# Antibody Fv variants against a Jiangella DUF433 domain-containing protein

Target sequence: MCVCHPWHTEGVNGFDRITIEPGKMGGQPCIRGHRLTVEHLLRLIGAGWSLEQVQEEFPFIEAADLQQAIAYASFSVREFHLPVKQSA

Starting Fv: VH: EVQLVESGGGLVQPGGSLRLSCAASGYTFSKHTINWVRQAPGKGLEWVGWISARSGRTTYAADFKRRFTFSLDTSKSTAYLQMNSLRAEDTAVYYCAKLLMYEEESNVLLSVWGQGTLVTVSS VL: DIQLTQSPSSLSASVGDRVTITCSASQDGVYVVNWYQQKPGKAPKVLIYFINELGSGVPSRFSGSGSGTDFTLTISSLQPEDFATYYCQQLNSRPYTFGQGTKVEIK

Computed backbone of the complex, before any changes:
Amino acid sequence: MCVCHPWHTEGVNGFDRITIEPGKMGGQPCIRGHRLTVEHLLRLIGAGWSLEQVQEEFPFIEAADLQQAIAYASFSVREFHLPVKQSA
Amino acid sequence: EVQLVESGGGLVQPGGSLRLSCAASGYTFSKHTINWVRQAPGKGLEWVGWISARSGRTTYAADFKRRFTFSLDTSKSTAYLQMNSLRAEDTAVYYCAKLLMYEEESNVLLSVWGQGTLVTVSS
Amino acid sequence: DIQLTQSPSSLSASVGDRVTITCSASQDGVYVVNWYQQKPGKAPKVLIYFINELGSGVPSRFSGSGSGTDFTLTISSLQPEDFATYYCQQLNSRPYTFGQGTKVEIK
């Protein structure tokens, strides 16, 4: 078994770079109180943006933010599964 | 208030050159990007390219790579579009734009466009 | 490069109608799409970013949806001030291409 990653341990105990505020982005998880959701950050990465590209449009983003956003999403996948697109 | 203001448009003959300016205010220019978008009369929007004030990197849409050059003057918070070897089909309103903009003071995402500057290429 | 095709190219509708405009991408995996409204002689104004997020100050009758290749702008109850041309744009990869536009006319 590999050594436990720090974010697995932190993910169980909390995400200090992920904020949820009533009335901000529909209550969705955001990055450190900014109006950029975890979902939107991960959409950029999924589209093929590098961290540097993200930072050129959202200069407040740090590498640790992305690491926590990924860990947060990974934890969510364990608990909740969405349908995937079926082959046409 | 975040603002972008284009200037430098005008009438020019085919084969000529023109430099457009995009003066930015209300945000930290050196951390962000500027997109150039054009619109020929009665036509749709066309992405010309992009320059980062953060990295100095540029990307041009293929039709413009050889004739158009982006540059910056960070001391003036201004982006430039140098257009060379102009053709009649380059007649358009040219916009500079920040397509995704985090506005720190109000904590909102914006898309900010200038009002555009008209370039007319005609004999 | 990712091409975007809007449908329809133009439409006429009455005040109060539900209007739907579609934007189809030439490639799957498009996650970043903006929608703009442009009135004659004016710069474009963002309505929707990230497919479904309402822009600041944009009326709630506007909404966006879609995934993969197919994206939709909806106006739930068309108002007289909504006559304009609408554009989709993908920001997945450069060049950040636009759809060809959809002109909405009020009957």

The site on the DUF433 protein combined a hydrophobic patch (Leu44, Ala47, Trp49, Phe58), an acidic helical stretch (Glu52, Glu56, Glu57) and loops bearing Lys24, His34 and Arg35. Binder residues are marked VH or VL, and unmarked residues belong to the target. Numbering is sequential along each chain. Nothing was assayed: all structures and effects on binding were predicted by a model.

## 1. VH Asn107Asp, VL Tyr96Arg

Computationally, the Fv carrying VH Asn107Asp and VL Tyr96Arg bound more favorably than the starting design. In CDR-H3, VH Asn107 had hydrogen-bonded to the backbone of Gly33 and Arg35. Aspartate gave up the Gly33 bond but added salt bridges to Lys24 and Arg35. In CDR-L3, VL Tyr96 had only grazed Trp49, whereas arginine paired with Glu57.

Both mutations placed a charge opposite a complementary one, a plausible source of the gain, though neither could be credited separately. This variant became the baseline.

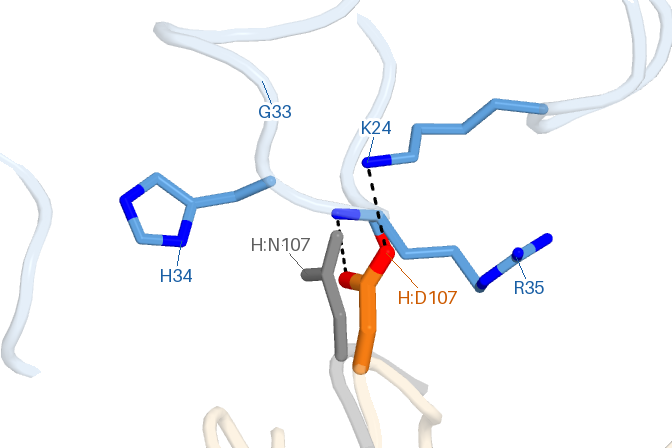
VH Asn107Asp is shown with the old side chain in gray, the new one in orange, and target Lys24, Gly33, His34 and Arg35 in blue. The close-ups each come from a single predicted structure, whose polar contacts are dashed; the text follows the consensus of the predictions, so the two can differ.

## 2. VH Arg57Ile, VH Leu100Ile, VL Phe50Leu, VL Asn92Tyr

After VH Arg57Ile, VH Leu100Ile, VL Phe50Leu and VL Asn92Tyr, predicted affinity fell far below the baseline. The original residues had supplied a salt bridge to Glu52 (VH Arg57), packing against His40, Leu44 and Phe58 (VL Phe50), and contacts with Ala47 and Trp49 (VL Asn92). The variant could not be placed reliably on the target, so the cause remained unclear. It was discarded.

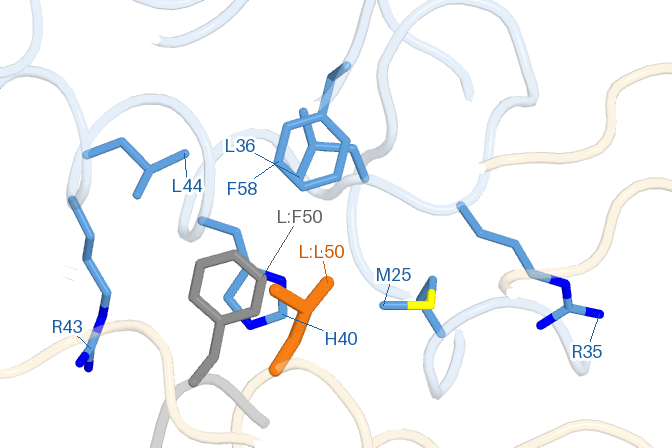
VL Phe50Leu is shown among target residues including His40, Leu44 and Phe58.

## 3. VL Phe50Val, VL Leu91Glu

Together, VL Phe50Val and VL Leu91Glu weakened predicted binding and were not kept. In CDR-L2, the small valine still reached His40 but lost Leu44, Phe58 and the backbone hydrogen bond to Arg43. VL Glu91 preserved its backbone bond to Trp49. Reduced hydrophobic packing, a new charge near the tryptophan, or both could have been responsible.

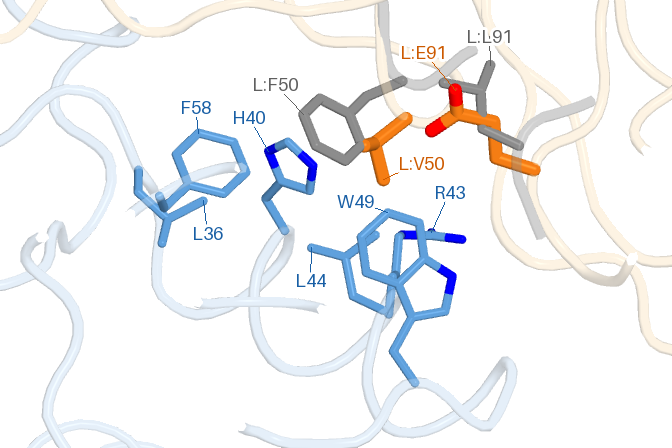
VL Phe50Val and VL Leu91Glu appear with target His40, Leu44, Trp49 and Phe58.

## 4. VL Ser93Gly

In the model, the Fv carrying VL Ser93Gly bound comparably to the baseline. The CDR-L3 serine had made no stable contact, and glycine only brushed Ala47 and Trp49. Elsewhere, contacts were both gained and lost. The side chain appeared dispensable, but the baseline stayed as it was.

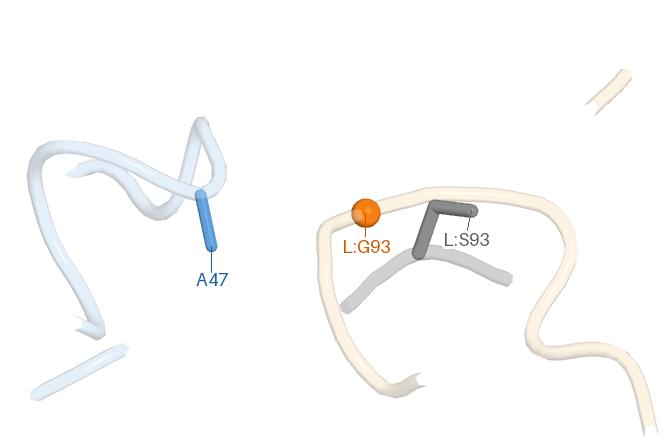
VL Ser93Gly is shown beside target Ala47.

## 5. VH Leu100Asp

After VH Leu100Asp, the Fv showed a loss in predicted affinity. This CDR-H3 leucine had lightly touched Glu57 and Phe58, while aspartate held no stable contact, and CDR-H1 lost packing against Glu56 and Pro59. A carboxylate was probably ill suited to a spot between an acid and an aromatic ring. Leucine was retained.

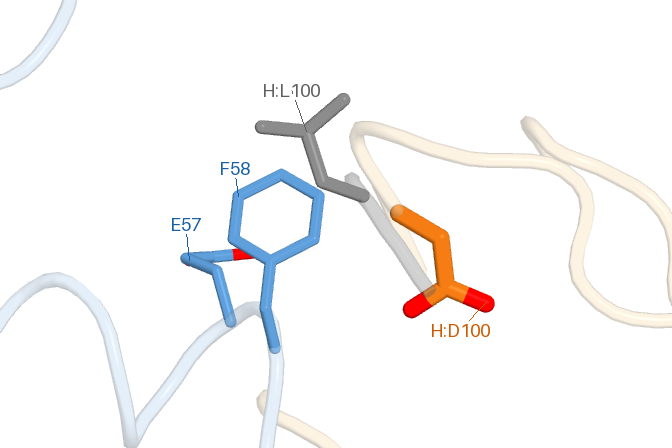
VH Leu100Asp is shown near target Glu57 and Phe58.

## 6. VL Phe50Trp

VL Phe50Trp weakened modelled binding and was dropped. The indole kept His40 and Phe58 and reached Leu36, but the Leu44 packing and the backbone bond to Arg43 disappeared. Farther away, VH Asp107 lost its salt bridge to Arg35. The larger ring may have fitted only by shifting the surrounding interface.

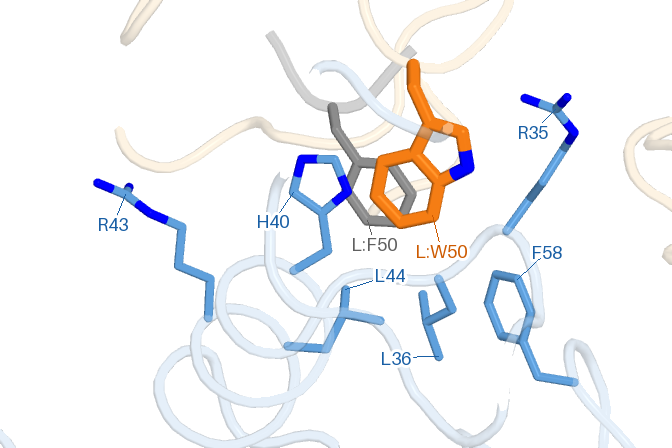
VL Phe50Trp appears with target Leu36, His40, Leu44 and Phe58.

## 7. VH Arg57Asn

With VH Arg57Asn, computed binding was comparable to the baseline. In CDR-H2, a salt bridge to Glu52 became a hydrogen bond to the same residue, suggesting that a neutral polar partner sufficed there. The baseline kept its arginine.

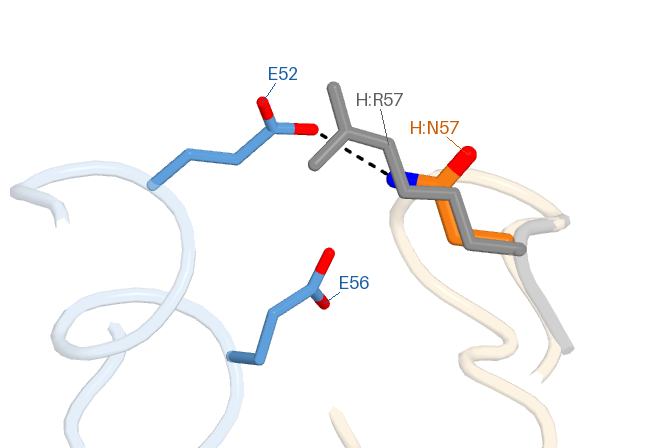
VH Arg57Asn is shown with target Glu52 and Glu56.

## 8. VL Phe50Tyr

After VL Phe50Tyr, the Fv was predicted to lose affinity. Tyrosine packed against Met25, His40 and Phe58 but, like valine and tryptophan, gave up Leu44 and the Arg43 bond. CDR-H3 also lost hydrogen bonds to His34 and Arg35. Even one added hydroxyl seemed to disturb a site suited to a plain phenyl ring, and phenylalanine stayed.

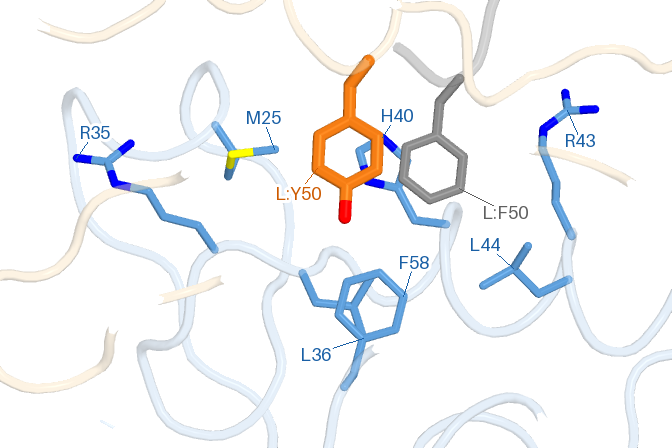
VL Phe50Tyr appears with target Met25, His40, Leu44 and Phe58.

## 9. VH Asp107Thr, VL Leu91Ile

VH Asp107Thr with VL Leu91Ile left predicted binding essentially unchanged. Threonine lost the salt bridges to Lys24 and Arg35 along with the hydrogen bonds, and isoleucine lost the backbone bond to Trp49. VL Phe50 gained packing against Leu36. The contacts did not readily explain the parity, which suggested that these salt bridges were not essential. Neither mutation was adopted.

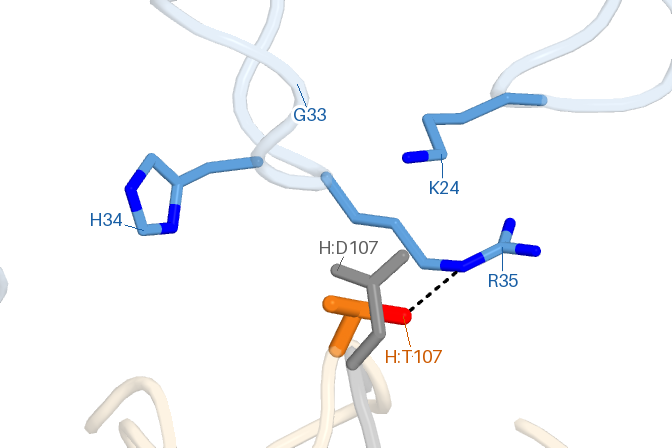
VH Asp107Thr is shown with target Lys24, Gly33, His34 and Arg35.

## 10. VH Thr33Asn, VH Asp107Glu, VL Asn52Gln, VL Leu91Met

Computationally, the Fv carrying VH Thr33Asn, VH Asp107Glu, VL Asn52Gln and VL Leu91Met bound about as well as the baseline, which was retained. VH Asn33 still hydrogen-bonded to Glu57, VH Glu107 kept the salt bridge to Lys24 but not to Arg35, and VL Met91 kept the backbone bond to Trp49. VL Gln52 lost only a marginal contact with Arg43.

VL Phe50 also lost its Leu44 and Arg43 contacts here, so those losses alone might not explain the earlier results at that position.

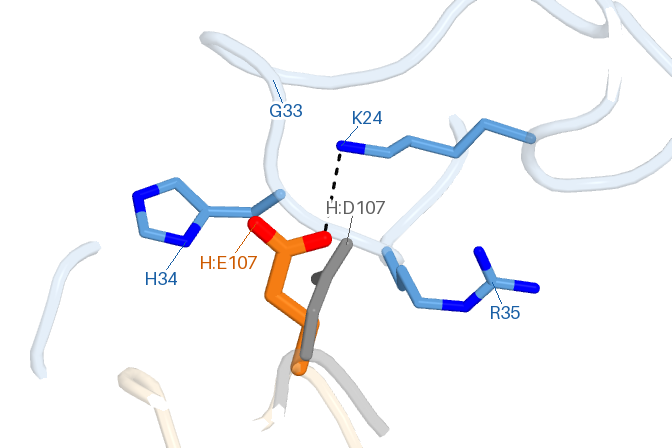
VH Asp107Glu appears with target Lys24, Gly33, His34 and Arg35.

## 11. VL Arg96Glu

After VL Arg96Glu, predicted affinity dropped relative to the baseline. The salt bridge to Glu57 vanished, and glutamate found no other steady partner. This isolated charge reversal suggested that the position sensed the acidic helix, through lost attraction, added repulsion or both. Arginine stayed.

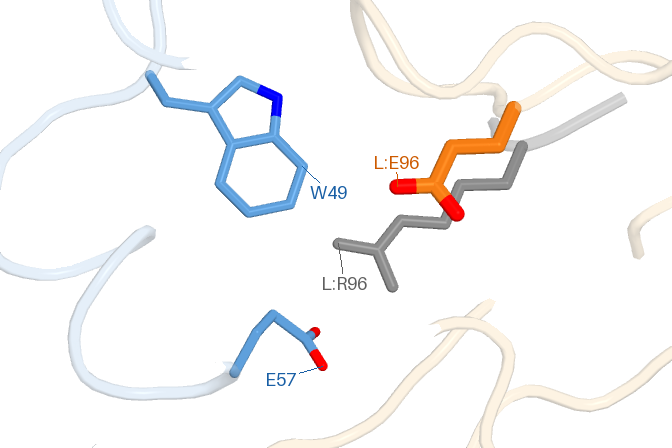
VL Arg96Glu is shown with target Trp49 and Glu57.

## 12. VH Thr33Ser, VH Thr58Pro, VH Met101Phe, VL Ser93Gly

Together, VH Thr33Ser, VH Thr58Pro, VH Met101Phe and VL Ser93Gly strengthened predicted binding. In CDR-H1, VH Ser33 kept the hydrogen bond to Glu57 while shedding packing against Glu56. VH positions 58 and 101 had no stable target contact before or after. VL Gly93 gained a backbone-to-backbone hydrogen bond with Ala47, VH Leu100 now packed against Trp49, and VH Trp50 moved from Glu56 to Gln53.

The glycine alone had been neutral in variant 4, so the gain probably required at least one of the other mutations, perhaps through loop shape. All four entered the baseline.

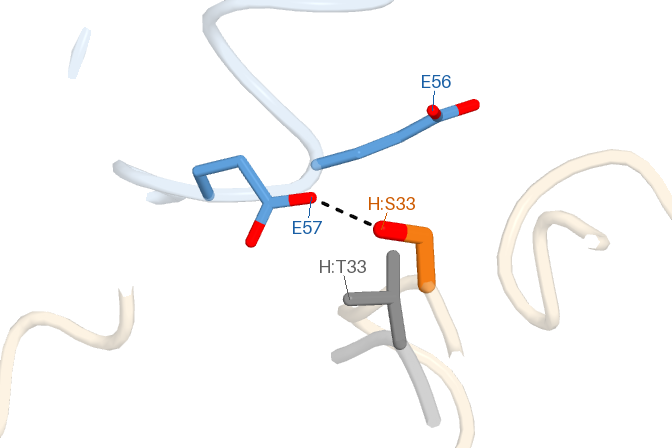
VH Thr33Ser is shown beside target Glu56 and Glu57.

## 13. VH Ser52Trp, VH Tyr102Pro, VL Phe50Ile, VL Glu53Tyr

In the model, the Fv carrying VH Ser52Trp, VH Tyr102Pro, VL Phe50Ile and VL Glu53Tyr bound far less favorably than the baseline and was discarded. VH Ser52 had hydrogen-bonded to Glu56, and VH Tyr102 had lain against His34, Arg35, Phe58 and Phe60. The two VL residues had covered Met25, His40 and Leu44. No dependable complex emerged, so removal of two well-packed aromatic rings was only a plausible explanation.

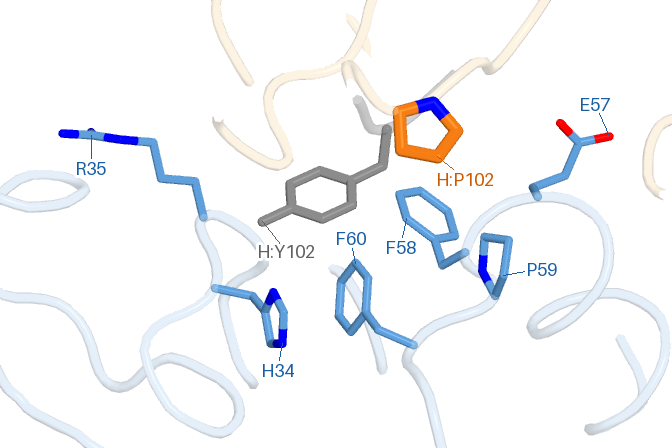
VH Tyr102Pro appears with target His34, Arg35, Phe58 and Phe60.

## 14. VH Ser33Gln, VH Ser52Arg

After VH Ser33Gln and VH Ser52Arg, computed affinity declined. Glutamine kept the bond to Glu57, and arginine replaced a hydrogen bond to Glu56 with salt bridges to Glu52 and Glu56. However, VH Lys98 lost its salt bridge to Glu57, and VH Tyr102 and VH Asp107 each lost a contact with Arg35. The longer side chains may have gained local contacts at the expense of CDR-H3. Both serines stayed.

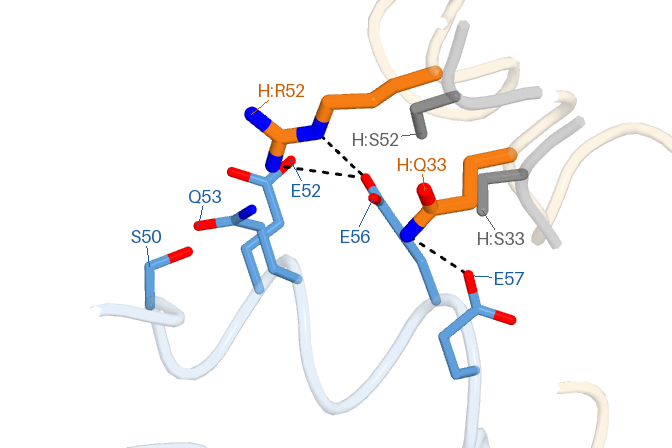
VH Ser52Arg and VH Ser33Gln are shown with target Glu52, Glu56 and Glu57.

## 15. VH Leu99Phe

VH Leu99Phe strengthened modelled binding and joined the baseline. Neither side chain at this CDR-H3 position made steady contact with the target, and the only new contact was VL Leu91 packing against Trp49. The ring may have acted indirectly by supporting the binding loops, although the contacts did not establish this.

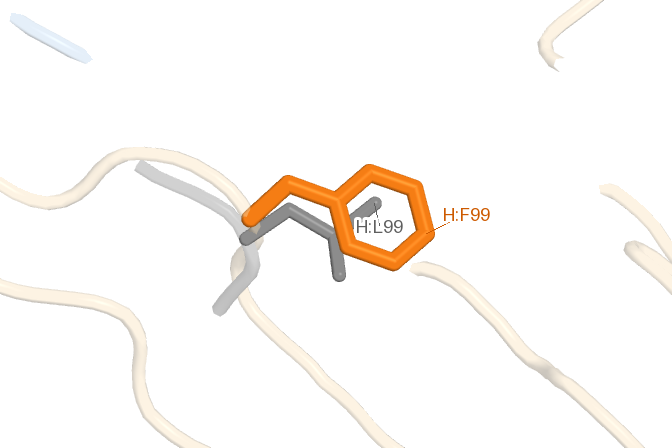
VH Leu99Phe is shown with no target residue near enough to be drawn.

## 16. VH Ser55His, VL Tyr31Met, VL Val32Arg, VL Gly93Tyr

After VH Ser55His, VL Tyr31Met, VL Val32Arg and VL Gly93Tyr, the Fv showed a large loss in predicted affinity. In CDR-L1, VL Tyr31 and VL Val32 had covered Arg43, Leu44, Gly46 and Ala47. VL Gly93 had bonded through its backbone to Ala47 and Gln53, while VH Ser55 was peripheral. An arginine near Arg43 or bulk in place of glycine could have been costly, but without a trustworthy pose neither could be blamed. The variant was dropped.

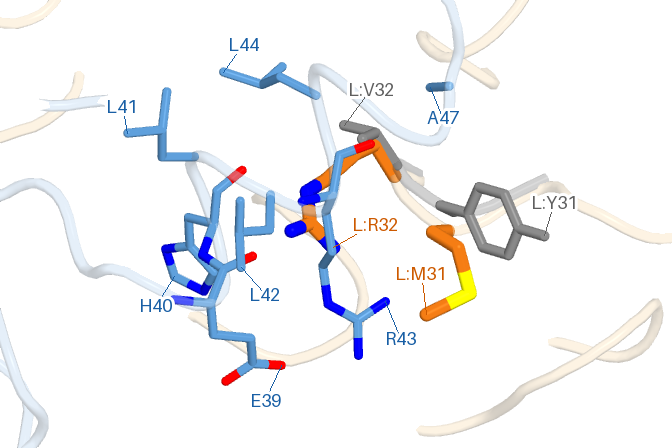
VL Val32Arg and VL Tyr31Met are laid onto the baseline pose near target His40, Arg43, Leu44 and Ala47.

## Final design

The best design was variant 15, with far better predicted binding than the start. It carried VH Thr33Ser, VH Thr58Pro, VH Leu99Phe, VH Met101Phe, VH Asn107Asp, VL Ser93Gly and VL Tyr96Arg.

Final Fv: VH: EVQLVESGGGLVQPGGSLRLSCAASGYTFSKHSINWVRQAPGKGLEWVGWISARSGRPTYAADFKRRFTFSLDTSKSTAYLQMNSLRAEDTAVYYCAKFLFYEEESDVLLSVWGQGTLVTVSS VL: DIQLTQSPSSLSASVGDRVTITCSASQDGVYVVNWYQQKPGKAPKVLIYFINELGSGVPSRFSGSGSGTDFTLTISSLQPEDFATYYCQQLNGRPRTFGQGTKVEIK

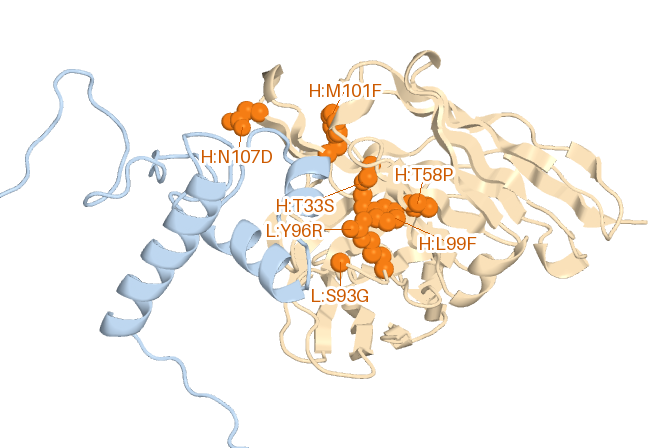
The final complex shows the target in pale blue and the Fv in pale orange, with side chains that differ from the start as orange spheres.

## What the predictions favored

Against His40 and Leu44, the predictions favored phenylalanine at VL 50 over both tyrosine and tryptophan. VL Tyr31, VL Val32 and VH Tyr102 supplied further packing, though they were only mutated in groups.

Along the acidic helix, the favored design offered small hydrogen-bond donors (VH Ser33, VH Ser52) and a positive VH Lys98, while VH 57 accepted arginine or asparagine. Arginine was preferred to glutamate at VL 96, although in the final model it lay against Trp49 without the Glu57 salt bridge. Near Lys24 and Arg35, VH 107 tolerated aspartate, glutamate or threonine in the combinations tried. Phenylalanine was favored at VH 99, behind the contact surface, and VL Gly93 offered backbone bonds to Ala47 and Gln53.

The predictions argued against acids at VH 100 or VL 96, long side chains at VH 33 and VH 52 together, and replacing several packed residues at once.